A helical minibinder against a Mor domain protein

The starting design is a 66-residue minibinder with two helices joined by a loop, and the calculation cannot place it on its target with confidence. That target is a Mor transcription activator domain-containing protein from Desulfovibrionaceae.

Target sequence: MSVWVSYPALRDLLGETAATALCTHHGGVPLYVPRTAQADSKLARIIGVACLELLCAAYAGEWITVPNARKTAPRKGDVMRLLDDGISPAQIALQLGLTERYVRQVASVYKPAPKQLSLPLL

Starting binder sequence: QITEKEFDKFFEDASDLFQELKKAFLDTADDNEEALEEFEDLIERVMAIFEAIPKLMDEYLEAQRA

In silico complex, binder last:
């Protein structure tokens, strides 16, 4: 089993910026901490080699689980609202940080609200 | 003979794979929190297998030295 590491422990070890980045990129799934920090590793690109050295000093050779730093991620509902506003899939993808392919997939099953605004009886 | 470097490489690749799987899943999960919880549980089950591998390898290597 991986060792769960709290956000305050990460912040105290790595600083706020690196702790947030680590939780954003690896939150919610197990992360292997190598025994030796390498400057050209993916972790070094995420948190910096200095912070990776600190992480390795604390957890070398261990699997850790860090908290999910998930912010309110863009969602299908957000895409649908922008489609209702007539915004193009390309613009929606840029605005929400999604792939255009995902946005077009949502659009392909989306049925816009009827143009008829009167809803007297039906 | 498997070195410490080779273990690190193997597990770094597995860790990167878990992150890539999470990203691909989030691109497809579409606000389904139940599916996300099931995915995270599945990843924990896969990780238990990966955790067992180095312990089994260490035991095998110790038996070979005896």
């Amino acid at each position: 089993m991986s060792v769960w590491v709290s956000y305050p422990a990460l912040r105290d070890l790595l600083g706020e910026t690196a702790a947030t980045a680590l939780c954003t990129h690896h939150g919610g799934v197990p992360l292997y901490v190598p025994r030796t920090a390498q400057a050209d590793s993916k972790l070094a690109r995420i948190i910096g080699v200095a912070c990776l050295e600190l992480l390795c000093a604390a957890y070398a050779g261990e699997w850790i689980t860090v908290p999910n730093a998930r912010k309110t991620a863009p969602r299908k509902g957000d895409v649908m609202r922008l489609l209702d506003d007539g915004i193009s899939p390309a613009q929606i993808a840029l605005q929400l940080g999604l792939t255009e392919r995902y946005v077009r997939q949502v659009a392909s099953v989306y049925k816009p609200a009827p143009k008829q605004l009167s809803l007297p009886l039906l | 003979q498997i070195t410490e470097k080779e273990f690190d490489k193997f597990f770094e690749d597995a860790s990167d794979l878990f992150q890539e799987l999470k990203k691909a899943f989030l691109d497809t999960a579409d606000d389904n929190e139940e599916a996300l919880e099931e995915f995270e549980d599945l990843i924990e089950r896969v990780m238990a297998i990966f955790e067992a591998i180095p312990k089994l390898m260490d035991e095998y290597l110790e038996a070979q030295r005896a």

All structures and outcomes here are computed, reflecting the predicted quality of the interface without support from experiment. Each variant is made from, and compared with, the best design so far, called the baseline.

The first variant, p.Asp16Phe/p.Leu36Phe, puts an aromatic ring on each binder helix, at positions with no known target partners. It ranks about level with the start and is set aside. Its placement is also uncertain, so the added hydrophobic surface does not settle the binder anywhere.

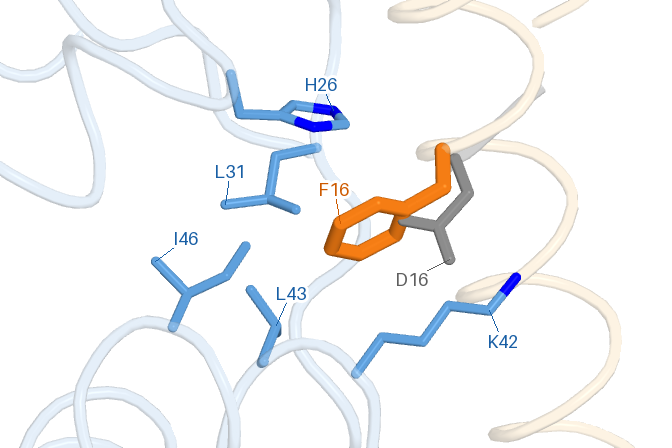
Binder p.Asp16Phe with target His26, Leu31, Lys42, Leu43 and Ile46, the old binder laid onto the new pose; close-ups show the old side chain gray, the new one orange and target residues blue. Throughout, dashed lines are the polar contacts of just the one model drawn; only those that persist from model to model count as bonds in the text.

In p.Phe18Gln, a first-helix ring with no assignable contacts becomes a polar amide. The calculation disfavors this substitution. No reliable arrangement emerges, although the loss of a nonpolar surface useful for packing is a plausible cause.

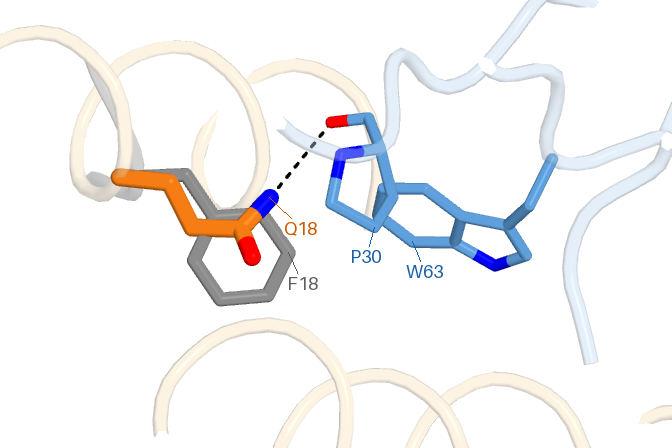
Binder p.Phe18Gln, overlaid in the new pose, with target Pro30 and Trp63.

Taken alone, p.Leu36Phe enlarges a second-helix leucine whose partners are unknown. It is predicted to be harmless but brings no gain, and is not kept. With the complex still unresolved, nothing distinguishes the two hydrophobic side chains.

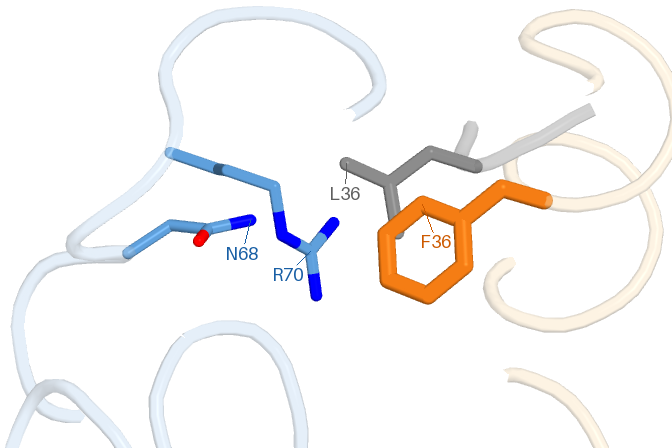
Binder p.Leu36Phe with target Asn68 and Arg70.

The substitution p.Asp8Asn removes a negative charge from the first helix, again with no established contacts to go by. The variant underperforms in silico. It has no dependable placement, but because asparagine nearly matches aspartate in shape, the result suggests that the carboxylate matters.

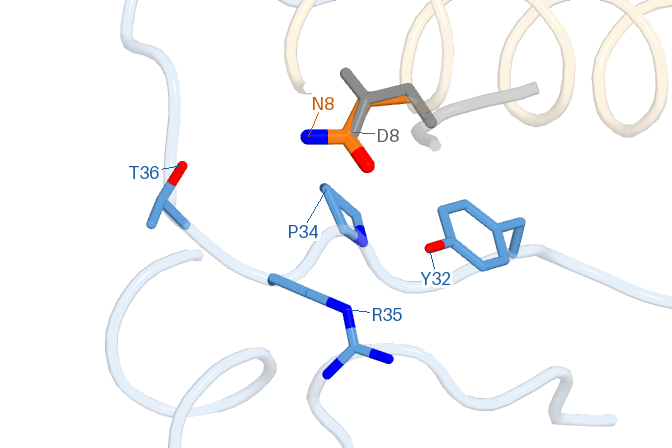
Binder p.Asp8Asn with target Tyr32, Pro34, Arg35 and Thr36.

With p.Glu12Phe/p.Ser15Tyr, aromatic rings replace two polar residues a turn apart on the first helix, neither with defined partners. The pair ranks worse. The modelled complex is too uncertain to explain why, and neither substitution can be blamed individually.

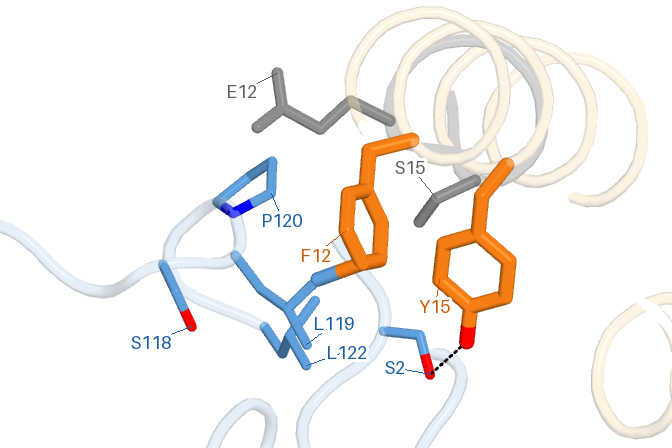
Binder p.Glu12Phe/p.Ser15Tyr, overlaid in the new pose, with target Ser2, Ser118, Leu119, Pro120 and Leu122.

On the second helix, p.Glu40Ile exchanges an acid of undetermined contacts for a branched hydrophobic residue. The result is inferior by the score. The binder again lacks a trustworthy position, so contacts offer no explanation.

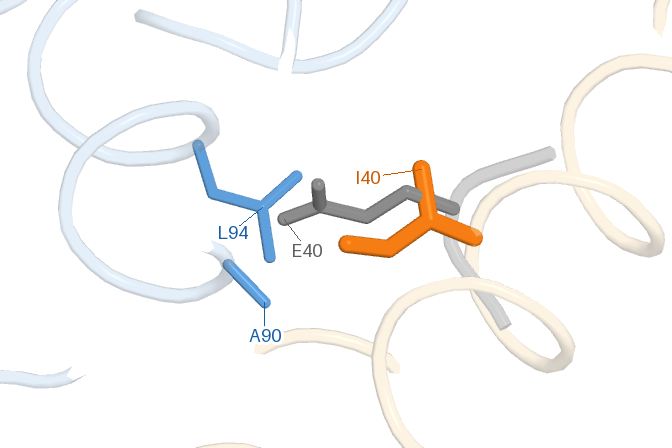
Binder p.Glu40Ile, overlaid in the new pose, with target Ala90 and Leu94.

Next, p.Phe11Tyr adds a hydroxyl to a first-helix ring that has no assigned partner. The ranking hardly moves, and phenylalanine stays. The tyrosine can nevertheless be placed against target Tyr32 and Trp63, pointing to an aromatic patch where the hydroxyl apparently adds little.

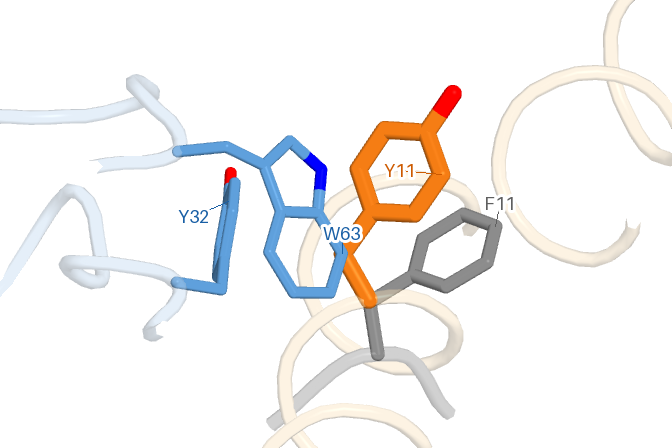
Binder p.Phe11Tyr with target Tyr32 and Trp63.

The variant p.Asp16Asn neutralizes another first-helix acid with unknown contacts. The calculation is indifferent, and the baseline stands. Placement remains doubtful, but together with the earlier phenylalanine result, this suggests that the starting design does not depend on a charge here.

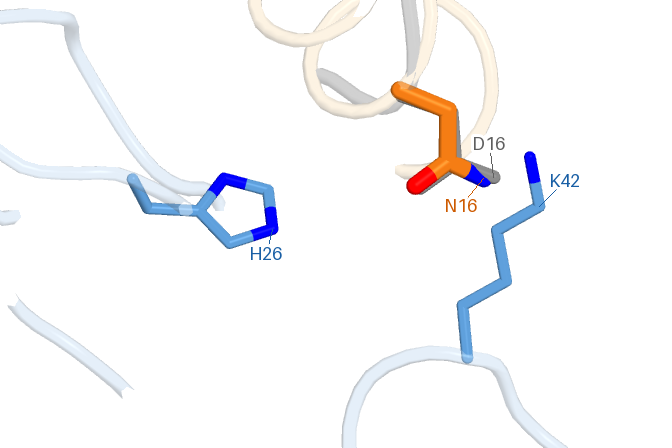
Binder p.Asp16Asn, overlaid in the new pose, with target His26 and Lys42.

Near the binder's amino terminus, p.Glu4Leu replaces a glutamate, also without defined partners, with a nonpolar side chain. It performs much like the baseline in silico and is dropped. There are no reliable contacts to interpret.

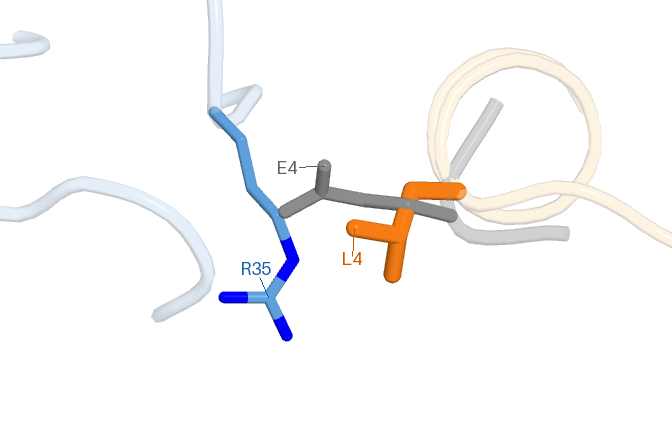
Binder p.Glu4Leu with target Arg35.

The pair p.Lys5Arg/p.Met47Leu makes a conservative change in each helix of the still unplaced binder. It is favored by the calculation and becomes the baseline. Binder Leu47 rests against target Pro30 and Trp63, while binder Arg5 only grazes target Gln38. Leucine, less flexible than methionine, may seat more readily on those rings, though the two substitutions are not tested separately.

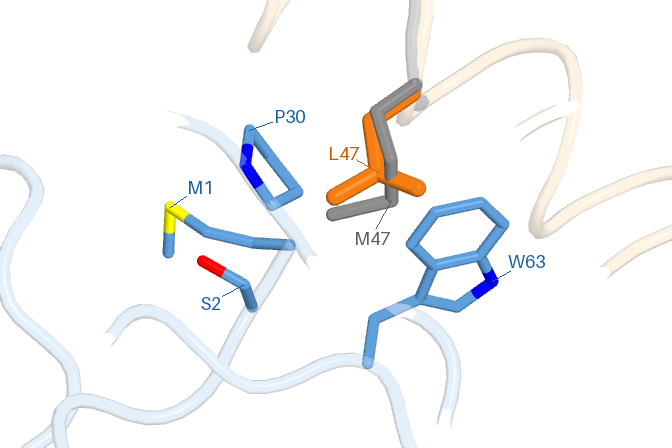
Binder p.Met47Leu, overlaid in the new pose, with target Met1, Ser2, Pro30 and Trp63.

In this baseline, binder Glu40 lies against target Gly28, and p.Glu40Gly removes its side chain. The change is predicted to be neutral and is not retained. Glycine just brushes target Gly28, Val29 and Pro30. Elsewhere, binder Gln19 and Lys22 gain hydrogen bonds to target His26 and the His25 backbone, respectively, and binder Phe39 meets target Val29. These gains may offset the loss. Glutamate thus seems dispensable, although the earlier isoleucine shows that not every replacement is tolerated.

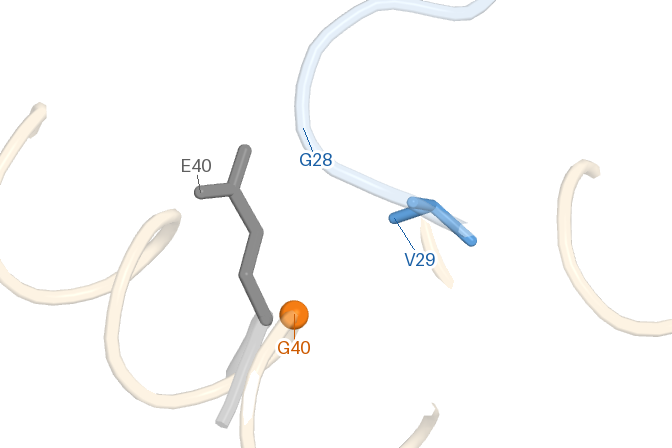
Binder p.Glu40Gly, overlaid in the new pose, with target Gly28 and Val29.

The substitution p.Lys22Tyr alters a first-helix lysine that hydrogen-bonds to the backbone of target Gly27 and leans on Val29. It outperforms the baseline in silico and is carried forward. Tyrosine keeps the Val29 contact and hydrogen-bonds to target Asn68 instead. Binder Leu26 now touches target Arg70, and binder Glu40 forms a salt bridge with target Lys71. A rigid ring with a polar tip probably suits this mixed surface, covering the valine while reaching the amide.

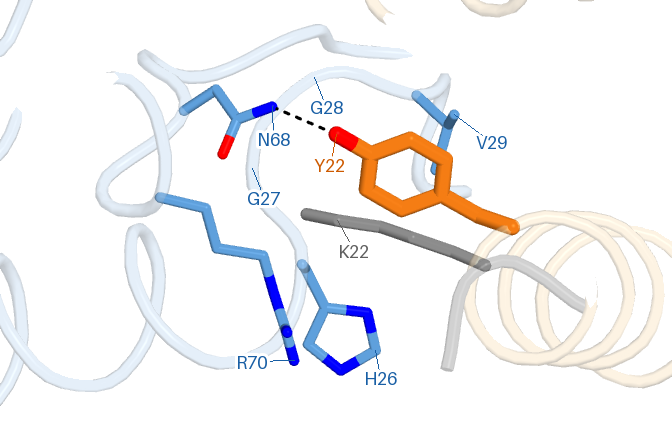
Binder p.Lys22Tyr with target His26, Gly27, Gly28, Val29, Asn68 and Arg70.

Both helices change in p.Gln19Ser/p.Glu51Gln. Beforehand, binder Gln19 packs against and hydrogen-bonds to target His26, while binder Glu51 contacts target Met1 and Trp63 and bonds to the Met1 backbone. The variant is superior by the score, and both substitutions are kept. Gln51 preserves the glutamate's contacts. Ser19 stays against target His26 and makes hydrogen bonds to the His25 backbone and Arg70. Binder Ser15 gains a hydrogen bond to target His26, and binder Phe18 meets target Val29. Target Lys42 switches its salt bridge from binder Asp16 to Glu20, and the bridge to target Lys71 is lost. The shorter serine may let the first helix settle closer, but the credit belongs to the pair.

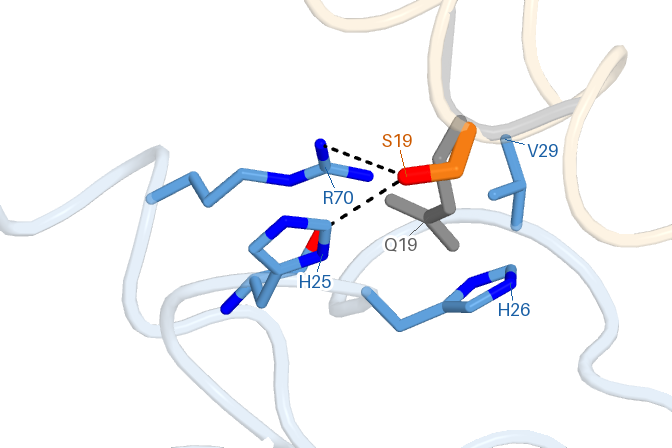
Binder p.Gln19Ser, overlaid in the new pose, with target His25, His26, Val29 and Arg70.

Binder Ser15 hydrogen-bonds to target His26 and the Tyr32 backbone, and sits against Tyr32 and Trp63. Replacing it through p.Ser15Trp is predicted to be very harmful. The binder loses its defined position, probably because an indole cannot fit the serine's space or reproduce its hydrogen bonds. The earlier variant containing tyrosine here is consistent with that reading.

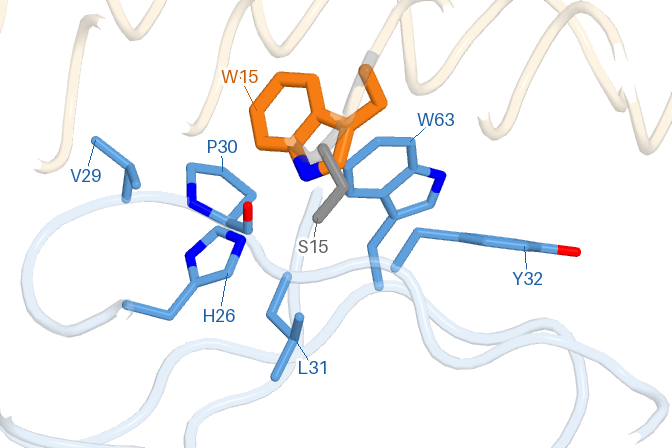
Binder p.Ser15Trp, laid onto the earlier design's pose, with target His26, Val29, Pro30, Leu31, Tyr32 and Trp63.

In p.Asp8Val/p.Asp30Leu, two acids become hydrophobic. Binder Asp8 hydrogen-bonds to target Tyr32 and the backbone of Arg35 and Thr36, nestling against Tyr32, Pro34 and Arg35. Asp30, in the binder's loop, only skims target Lys76 and Tyr102. The variant ranks far worse. It can no longer be placed reliably. Loss of Asp8 is the likelier cause, since valine's side chain accepts no hydrogen bonds and even asparagine is disfavored there, but a contribution from the loop cannot be excluded.

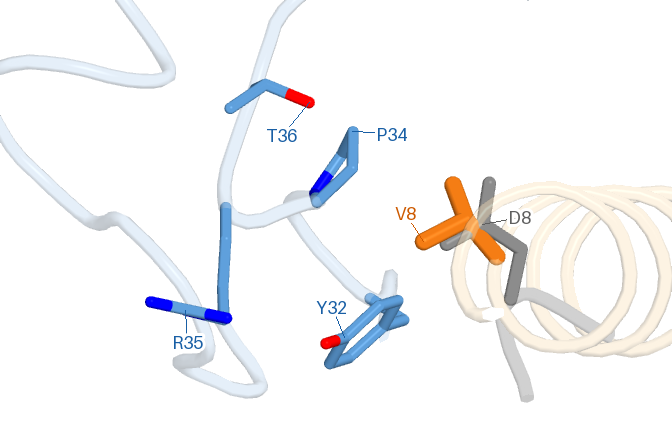
Binder p.Asp8Val with target Tyr32, Pro34, Arg35 and Thr36.

The substitution p.Ser19Lys puts a long, positive side chain in place of the serine that engages target His25, His26 and Arg70. The calculation disfavors it. Lysine bonds to His25 and touches both histidines, but loses Arg70, and the binder shifts. Binder Tyr22 and Leu26 also leave Arg70, and target Lys42 returns from binder Glu20 to Asp16. New contacts from binder Ser15 and Glu33 to target Leu31 and Arg75, respectively, evidently do not compensate. Lysine's length, and its charge near an arginine, may both be responsible.

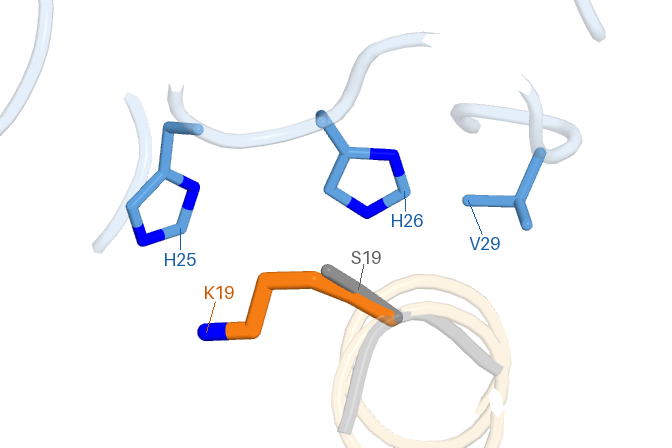
Binder p.Ser19Lys, overlaid in the new pose, with target His25, His26 and Val29.

In the second helix, p.Pro54Gln replaces a proline that makes no lasting contact with the target. This variant outperforms the baseline by a wide margin in silico and is adopted. Gln54 hydrogen-bonds to target Trp63 and the Gly61 backbone, and binder Asp58 gains a salt bridge with target Arg35. Binder Ile43 parts from target Val29, and binder Glu44 loses its hydrogen bond to target Ser2. The benefit may be twofold: removing proline restores a backbone hydrogen-bond donor to the helix, while the new side chain can both donate and accept across the interface.

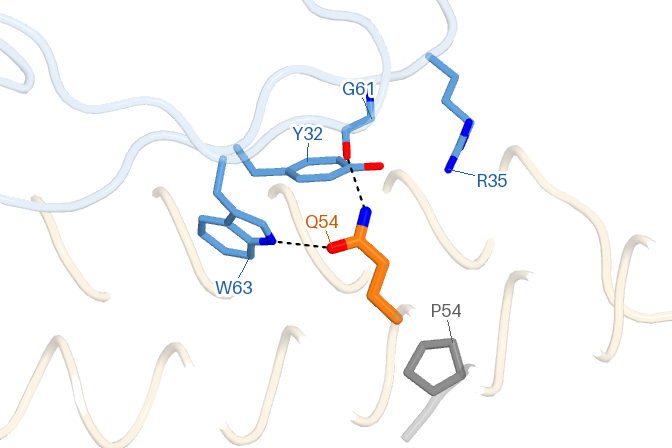
Binder p.Pro54Gln with target Tyr32, Arg35, Gly61 and Trp63.

The best design overall carries p.Lys5Arg/p.Gln19Ser/p.Lys22Tyr/p.Met47Leu/p.Glu51Gln/p.Pro54Gln. It ranks far better than the start, and its interface is predicted with confidence. In this model, binder Arg5 hydrogen-bonds to target Gln38, and binder Glu40 again pairs with target Lys71.

Final binder sequence: QITEREFDKFFEDASDLFSELYKAFLDTADDNEEALEEFEDLIERVLAIFQAIQKLMDEYLEAQRA

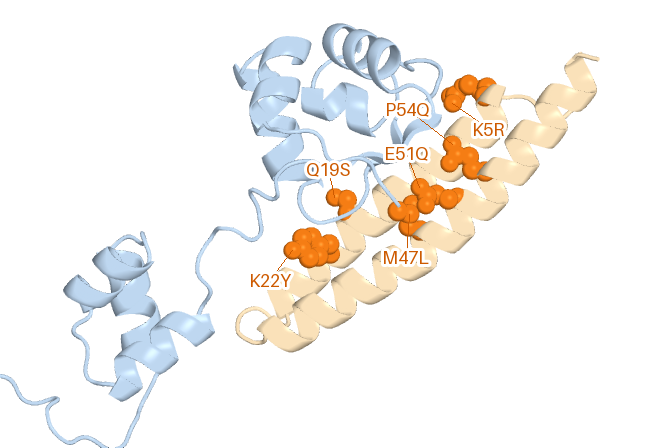
The final complex, with the target pale blue, the binder pale orange and side chains that differ from the start as orange spheres.

For this target, the predictions favor a nonpolar core bordered by well-fitted polar groups. Binder Phe11, Phe18, Ile43 and Leu47 cover the patch formed by target Val29, Pro30, Tyr32 and Trp63. Along the binder's first helix, they favor a carboxylate at position 8 for the target backbone at Arg35 and Thr36, small hydrogen-bonding residues at 15 and 19 beside target His26, and tyrosine at 22 to span target Val29 and Asn68. On the second helix, glutamine at 54 gives the largest predicted gain, with Gln51 lying alongside on target Trp63. Binder acids at 20, 40 and 58 meet basic target residues, although the bridges from 20 and 40 come and go. The choices to avoid are proline at 54, bulk at 15, lysine at 19 and loss of the acid at 8, along with glutamine at 18 and isoleucine at 40, for which the structural evidence is weaker.